User: The target is NADH-quinone oxidoreductase subunit C from Pseudomonadota.

Target sequence: MNASASLESLPESLQAAFQELPNLHITETSPRRLKINLQADALPAFLELLKGRAGYIHLSAISCVDWDESNEFELVYHLWSYQVKTLVSAHILIPKKPGRYVSVHDIHTPAAFFERDIHEMFGLYFEGAPDQEPFILTEWYGPPPMLKSFDTEAYANDTWNWQDYQPKWLQEIEANGGGLVGQKEK

Starting nanobody, numbered sequentially along the chain: EVQLVESGGGLVQPGRSLTLSCAASGFISRFLNYGWYRQAPGKQRELVAAIVLDRTNYIDSVRGRFTISRDNAKNSIYLQMNSLRPEDTALYYCARGLGYYSPPGSEDYWGQGTQVTVSS

This is the structural model for those sequences.
Amino acid sequence: MNASASLESLPESLQAAFQELPNLHITETSPRRLKINLQADALPAFLELLKGRAGYIHLSAISCVDWDESNEFELVYHLWSYQVKTLVSAHILIPKKPGRYVSVHDIHTPAAFFERDIHEMFGLYFEGAPDQEPFILTEWYGPPPMLKSFDTEAYANDTWNWQDYQPKWLQEIEANGGGLVGQKEK
Amino acid sequence: EVQLVESGGGLVQPGRSLTLSCAASGFISRFLNYGWYRQAPGKQRELVAAIVLDRTNYIDSVRGRFTISRDNAKNSIYLQMNSLRPEDTALYYCARGLGYYSPPGSEDYWGQGTQVTVSS
Repeated sequence: MNASASLESLPESLQAAFQELPNLHITETSPRRLKINLQADALPAFLELLKGRAGYIHLSAISCVDWDESNEFELVYHLWSYQVKTLVSAHILIPKKPGRYVSVHDIHTPAAFFERDIHEMFGLYFEGAPDQEPFILTEWYGPPPMLKSFDTEAYANDTWNWQDYQPKWLQEIEANGGGLVGQKEK
Repeated sequence: EVQLVESGGGLVQPGRSLTLSCAASGFISRFLNYGWYRQAPGKQRELVAAIVLDRTNYIDSVRGRFTISRDNAKNSIYLQMNSLRPEDTALYYCARGLGYYSPPGSEDYWGQGTQVTVSS
């Protein structure tokens, strides 16, 4: 069953909500159970959309899976709606370095408890969560977006510093025989 | 389907003010990156102002004169333009990205634009 056919068989409130955000990969894993894969930076808006349009006011859990092979965390947001009576699991992938994501506490208050548990267990930081860290994204500069190519990854690196950090000083230490003393986190 | 419709453009004298409005037909959220862009004749389109996570940013030439805001209840994004100058003459576009750190690209949602002309 392809995603288009699955969407059309869903309750109308879910169909309408899913049409607001492109690039959702929707899988019906069993009757009344949907698995949705999406990009990490779209997830907070997706959660607001489900809450406001389809009655997903209940966040049951946030699960974290450690994928050693791909060096990623998988976050799974488990959501329920008594309105549409369909379980939704929303799945995103987060690079382990820098191992940071945004808190969804402002959308679902119980998220703070799940986020704290995941932080303690896996070391993943949730920016904006109560009692974890101050919100790090304090300045937001829009790049010149109508330069003929805007590179989202380059923008993210300049603003967020998301990728593995390999500065010249670290490379010089490794070249001089100190290669086992890294600044990287696992 | 998300549609963005700009309004409020027009012909004004230097030093005057205009308020541009962007009515969104779909979902509006603090977690999405909204921006006002402008394109003068013969020039590339440039970002003017952006809002996401209740934070705002402006290009230097409009900082202190322009204010972007988001009104979730009215499903609208606004650009208040004060102390207008002839160099502000352009077609102004409202745009929305898909995430909180990604500015709008060519594949995202754009309005048709509203013309602002500041004549000396």

Reply: Every structure and effect described here is predicted, and none comes from a binding measurement.

User: What does L98V+Y109F do in the binder's CDR3?

Reply: This mutant comes out ahead in the prediction and becomes the current lead. Val98 rests on target Pro22 as leucine did, and position 109 still only grazes the target. The pose shifts, with binder Arg96 gaining a salt bridge to target Glu20 and binder Ser102 losing its hydrogen bond to target Asp41. Neither substitution can be credited alone.

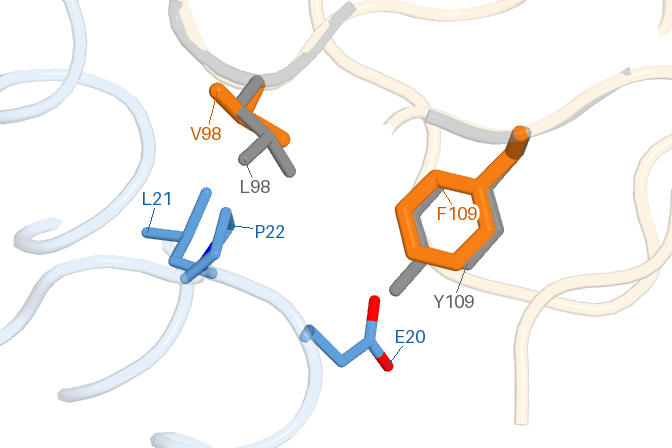
L98V+Y109F near target Glu20, Leu21 and Pro22, with old side chains in gray overlaid on the new pose, new ones in orange and target residues in blue. Throughout, dashed lines are the polar contacts of just the one model drawn; the description keeps to bonds found in a majority of the models.

User: What about A50Y+N57M in CDR2?

Reply: The pair is predicted to weaken binding greatly. In the current lead, Ala50 has no consistent partner and Asn57 lies against target Trp140. The mutant cannot be placed reliably, so contacts do not explain the loss.

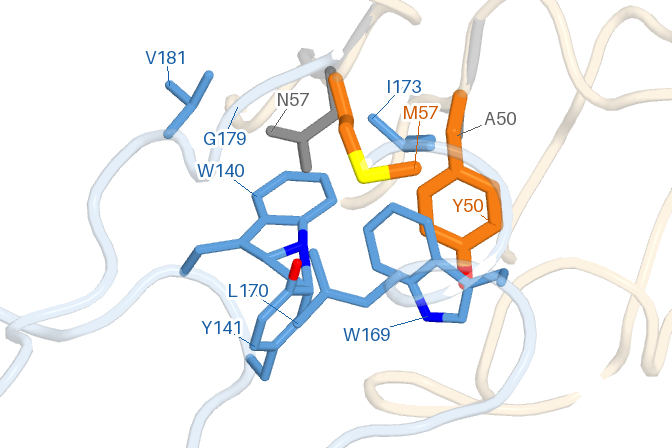
A50Y+N57M overlaid on the earlier pose, near target Trp140, Tyr141 and Trp169.

User: And Y100N in CDR3?

Reply: It comes out behind in the prediction. Tyr100 packs against target Asp41, Pro44 and Val102, whereas asparagine, in a shifted pose, keeps only the bond between its backbone and that of Asp41. The ring's broad surface probably matters.

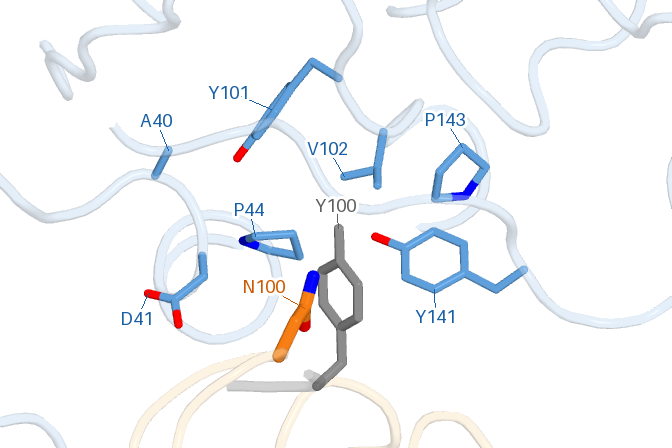
Y100N beside target Asp41, Pro44 and Val102.

User: How does R30K in CDR1 fare?

Reply: It is predicted to strengthen binding and joins the current lead. Both arginine and lysine form a salt bridge with target Asp106. The pose shifts, but the contacts offer no clear reason for the gain.

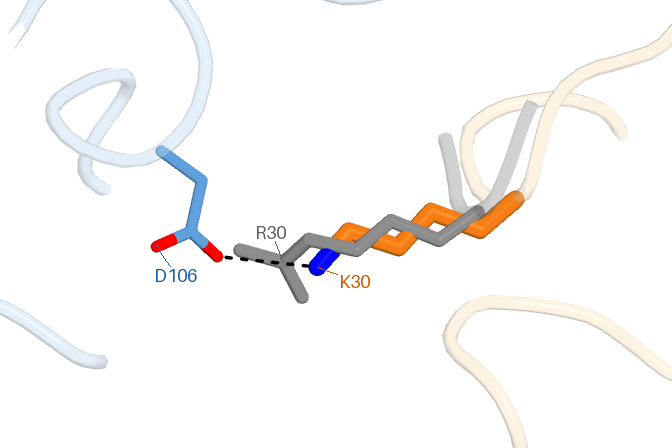
R30K with target Asp106.

User: What happens with L32Y in the same loop?

Reply: The prediction puts it far behind. Leu32 sits against target Ala45, and with tyrosine no dependable pose emerges. This spot may need leucine's particular shape.

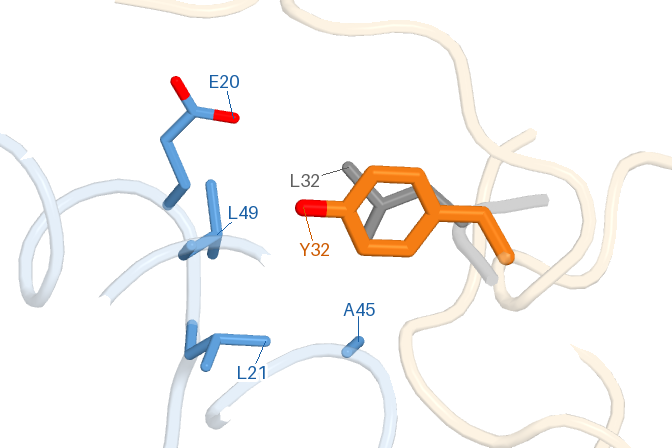
L32Y near target Glu20, Leu21, Ala45 and Leu49.

User: And K30G+P103S, across CDR1 and CDR3?

Reply: Together they are predicted to weaken binding sharply. They remove the lysine that pairs with target Asp106 and the proline that lies on target Trp169, and the mutant's placement is uncertain. Both loops might also become more flexible, but the two effects cannot be separated.

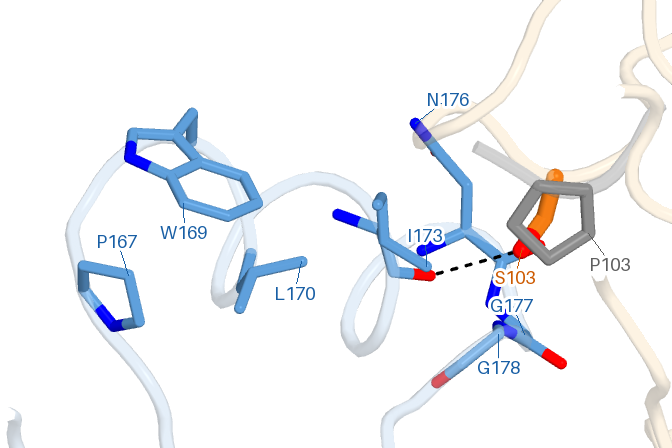
P103S near target Pro167, Trp169 and Leu170.

User: What does L32V+R55L do in CDR1 and CDR2?

Reply: It falls far behind in the prediction. The shorter Val32 hardly reaches target Ala45, while Leu55 meets target Leu137, where arginine had no stable partner. The pose shifts, and binder Tyr100 gains a backbone hydrogen bond to target Asp41. Poorer fit at position 32 is plausible, though either substitution could be responsible.

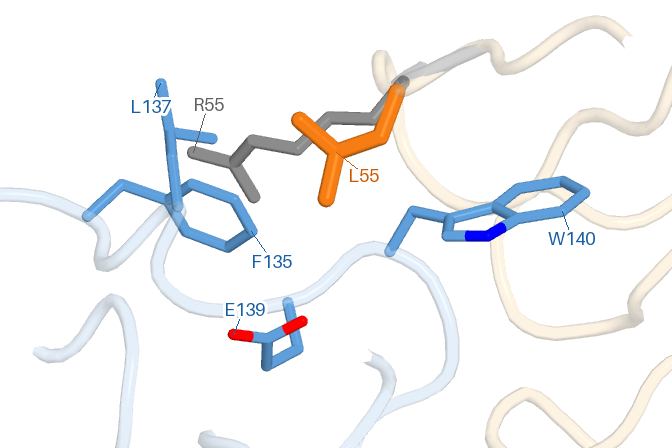
R55L near target Phe135, Leu137 and Trp140, with the old binder overlaid on the new pose.

User: How about K30N?

Reply: Predicted binding weakens. Neutral asparagine gives up the salt bridge to target Asp106 and only brushes target Glu48. As the pose shifts, binder Phe27 also leaves target Ala45, suggesting that the positive charge helps position CDR1 in this lead.

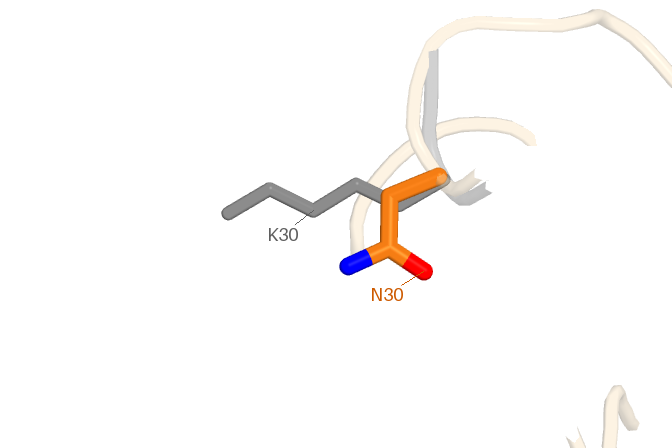
K30N, with the old binder overlaid on the new pose and no target residue close enough to draw.

User: And V98H in CDR3?

Reply: It comes out about level in the prediction, so Val98 stays. Histidine keeps the contact with target Pro22 and adds packing and a hydrogen bond with target Gln39, while a shift brings binder Asp108 onto Pro22. Extra contacts need not bring a net gain.

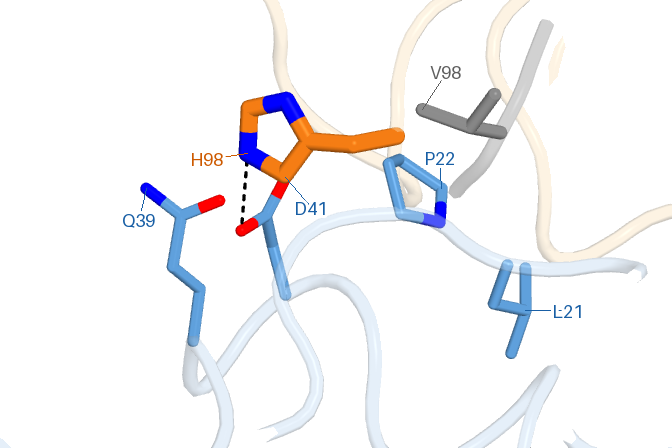
V98H beside target Pro22 and Gln39.

User: What does Y100N do now that the current lead carries Lys30?

Reply: Here it comes out far behind in the prediction. The ring that covered target Asp41, Pro44 and Val102 is gone, and no reliable pose remains. Losses in both backgrounds point to Tyr100 as an anchor.

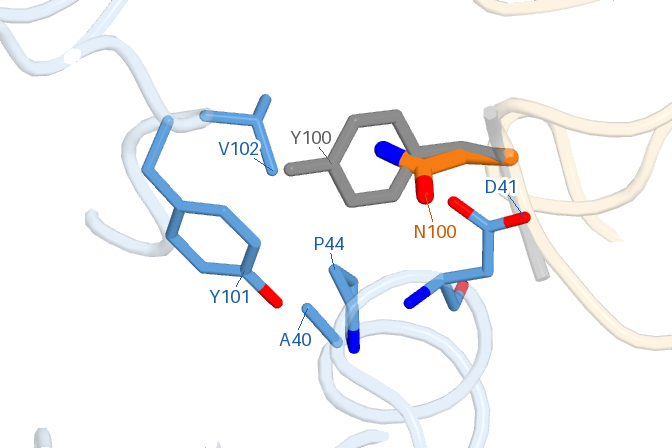
Y100N near target Ala40, Asp41, Pro44 and Val102.

User: What about its neighbour, Y101D?

Reply: This substitution is predicted to strengthen binding and enters the current lead. Binder Tyr101 lay against target Asp41 and Tyr165. In a shifted pose, Asp101 still touches Asp41 and adds a backbone hydrogen bond to it. That brings two negative charges close, but the backbone arrangement may outweigh the repulsion.

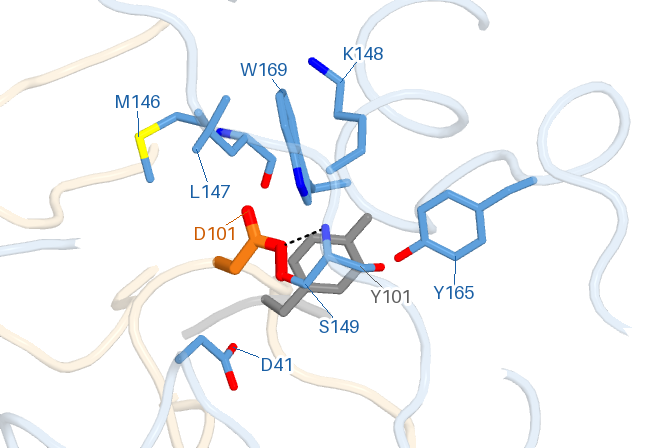
Y101D near target Asp41, Lys148 and Tyr165.

User: How does F31Y in CDR1 compare?

Reply: It comes out ahead in the prediction and is carried forward. Tyrosine retains phenylalanine's contacts with target Pro44, Ala45, Glu48 and Ile107 and also reaches target Trp162, perhaps thanks to the added hydroxyl. Binder Asp101 also no longer holds its charge close to target Asp41.

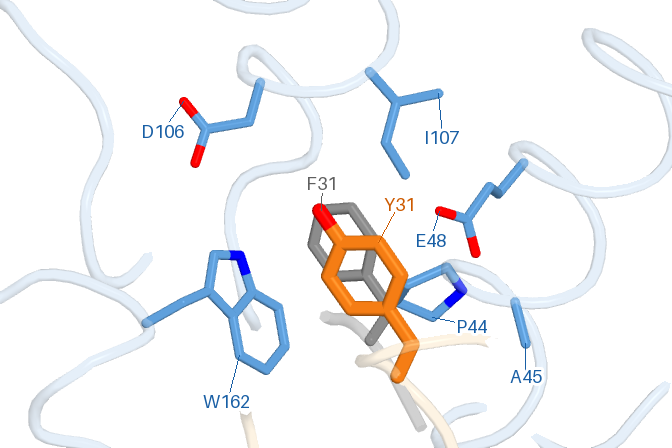
F31Y among target Pro44, Ala45, Glu48, Ile107 and Trp162.

User: And S102D in CDR3?

Reply: It is predicted to weaken binding substantially. Ser102 bonds through its backbone to target Asp41, whereas aspartate pairs with target Lys97. The binder shifts, losing contacts with target Glu20 and Arg53, and its Phe27 moves to target His119 and Tyr125. Another acid near Asp41 may be too much negative charge.

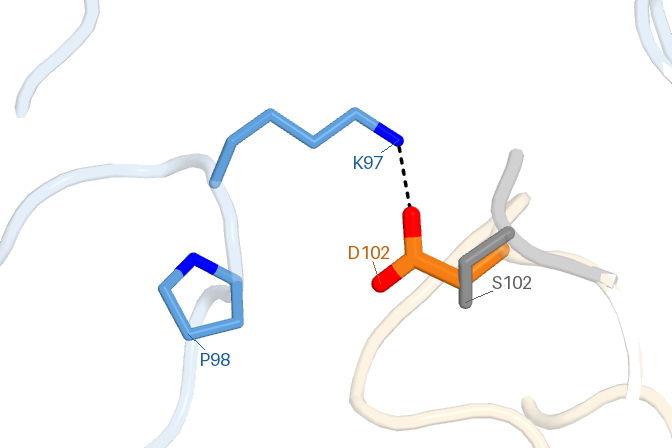
S102D with target Lys97 and Pro98, the old binder overlaid on the new pose.

User: What does the charge reversal D101R do?

Reply: The mutant comes out behind in the prediction. Arginine still touches target Asp41, but in a different pose that lacks aspartate's backbone bond to it and its hydrogen bond to target Tyr165. No salt bridge replaces them, so geometry seems to count for more than opposite charge here.

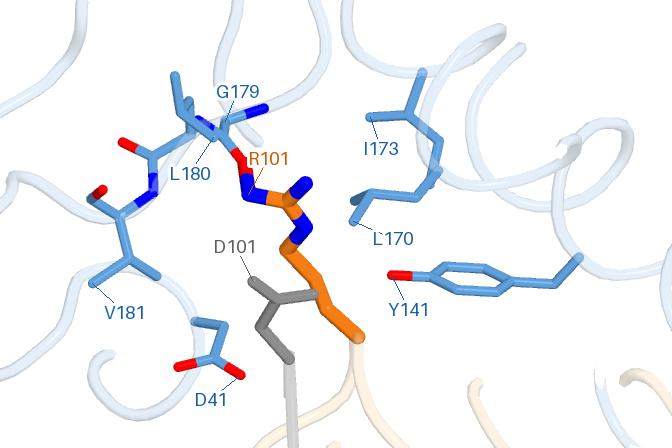
D101R near target Asp41, Tyr141 and Leu170, with the old binder overlaid on the new pose.

User: What happens with S29H in CDR1?

Reply: Binding is predicted to weaken greatly. Serine's hydrogen bond to target Glu48 gives way to histidine packing against target Ala45 and Leu49. Binder Gly26 loses its bond to target Arg53, and binder Phe27 trades packing for a backbone bond at target Glu20. The larger ring probably displaces the loop.

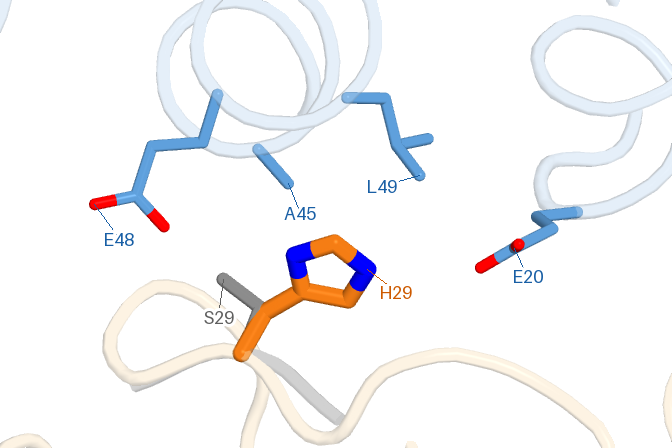
S29H beside target Ala45, Glu48 and Leu49.

User: And F27L nearby?

Reply: Predicted binding is essentially unchanged, and Phe27 stays. Leucine keeps the contact with target Leu49 and swaps packing on target Glu20 for a backbone bond. The shifted pose loses binder Gly26's bond to target Arg53 and binder Leu47's contact with target Trp169, at no evident net cost.

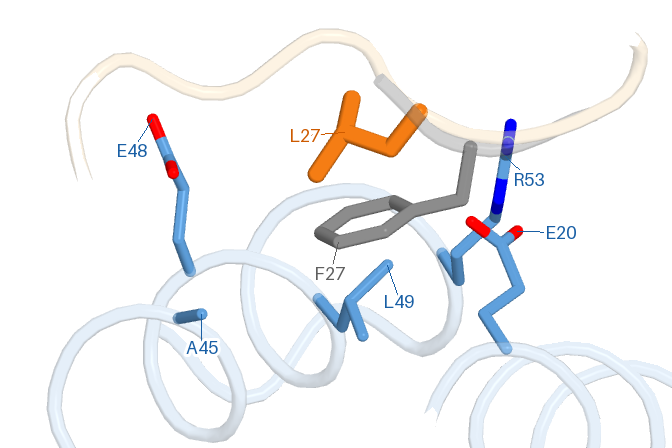
F27L near target Glu20, Leu49 and Arg53.

User: How does G99L in CDR3 fare?

Reply: It lands far behind in the prediction. Glycine only skims target Asp41 and Ala42, while leucine packs against target Asp41 and Val102 and bonds backbone to backbone with Asp41. The pose shifts, restoring binder Lys30's salt bridge to target Asp106, but binder Val2, Gly26 and Tyr31 lose target Glu20, Arg53 and Trp162, respectively. Binder Asp101 also brings its charge near Asp41 again. Added bulk apparently costs more elsewhere than it gains locally.

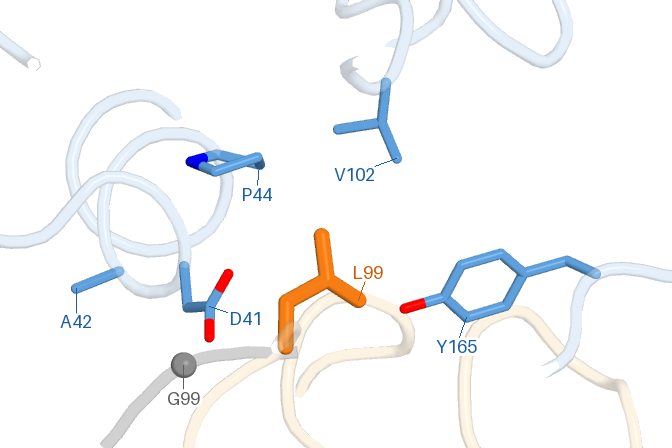
G99L among target Asp41, Ala42 and Val102.

User: Which design is best overall, and what does this target want?

Reply: The best carries R30K+F31Y+L98V+Y101D+Y109F. It comes out far ahead of the start in the prediction, with moderate confidence in its modelled interface.

Its sequence: EVQLVESGGGLVQPGRSLTLSCAASGFISKYLNYGWYRQAPGKQRELVAAIVLDRTNYIDSVRGRFTISRDNAKNSIYLQMNSLRPEDTALYYCARGVGYDSPPGSEDFWGQGTQVTVSS

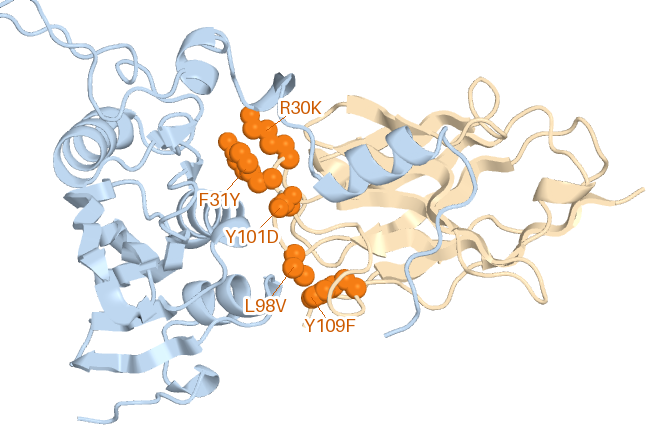
The whole final complex, with the target pale blue, the binder pale orange and side chains that differ from the start as orange spheres.

The predictions favor aromatic rings at binder positions 31 and 100, where tyrosines share target Pro44 and Trp162. In CDR1 they also favor a small hydrogen-bonding serine at 29 for target Glu48 and leucine at 32 for target Ala45, while 27 accepts phenylalanine or leucine. Lysine does best among the residues tried at 30, although its salt bridge is absent from the final model.

In CDR3, the backbone of residues 100 to 102 holds target Asp41, with aspartate preferred at 101, where it also bonds to target Tyr165. Position 98 tolerates valine or histidine against target Pro22. Binder Val52, Leu53, Pro103 and Pro104 supply nonpolar packing along the target stretch from Trp162 to Leu170, though none is tested alone.

The predictions argue against added bulk at binder positions 29, 32 and 99, asparagine at 30 or 100, arginine at 101 and aspartate at 102. They favor keeping the fit of both loops over gaining a local contact that disturbs it.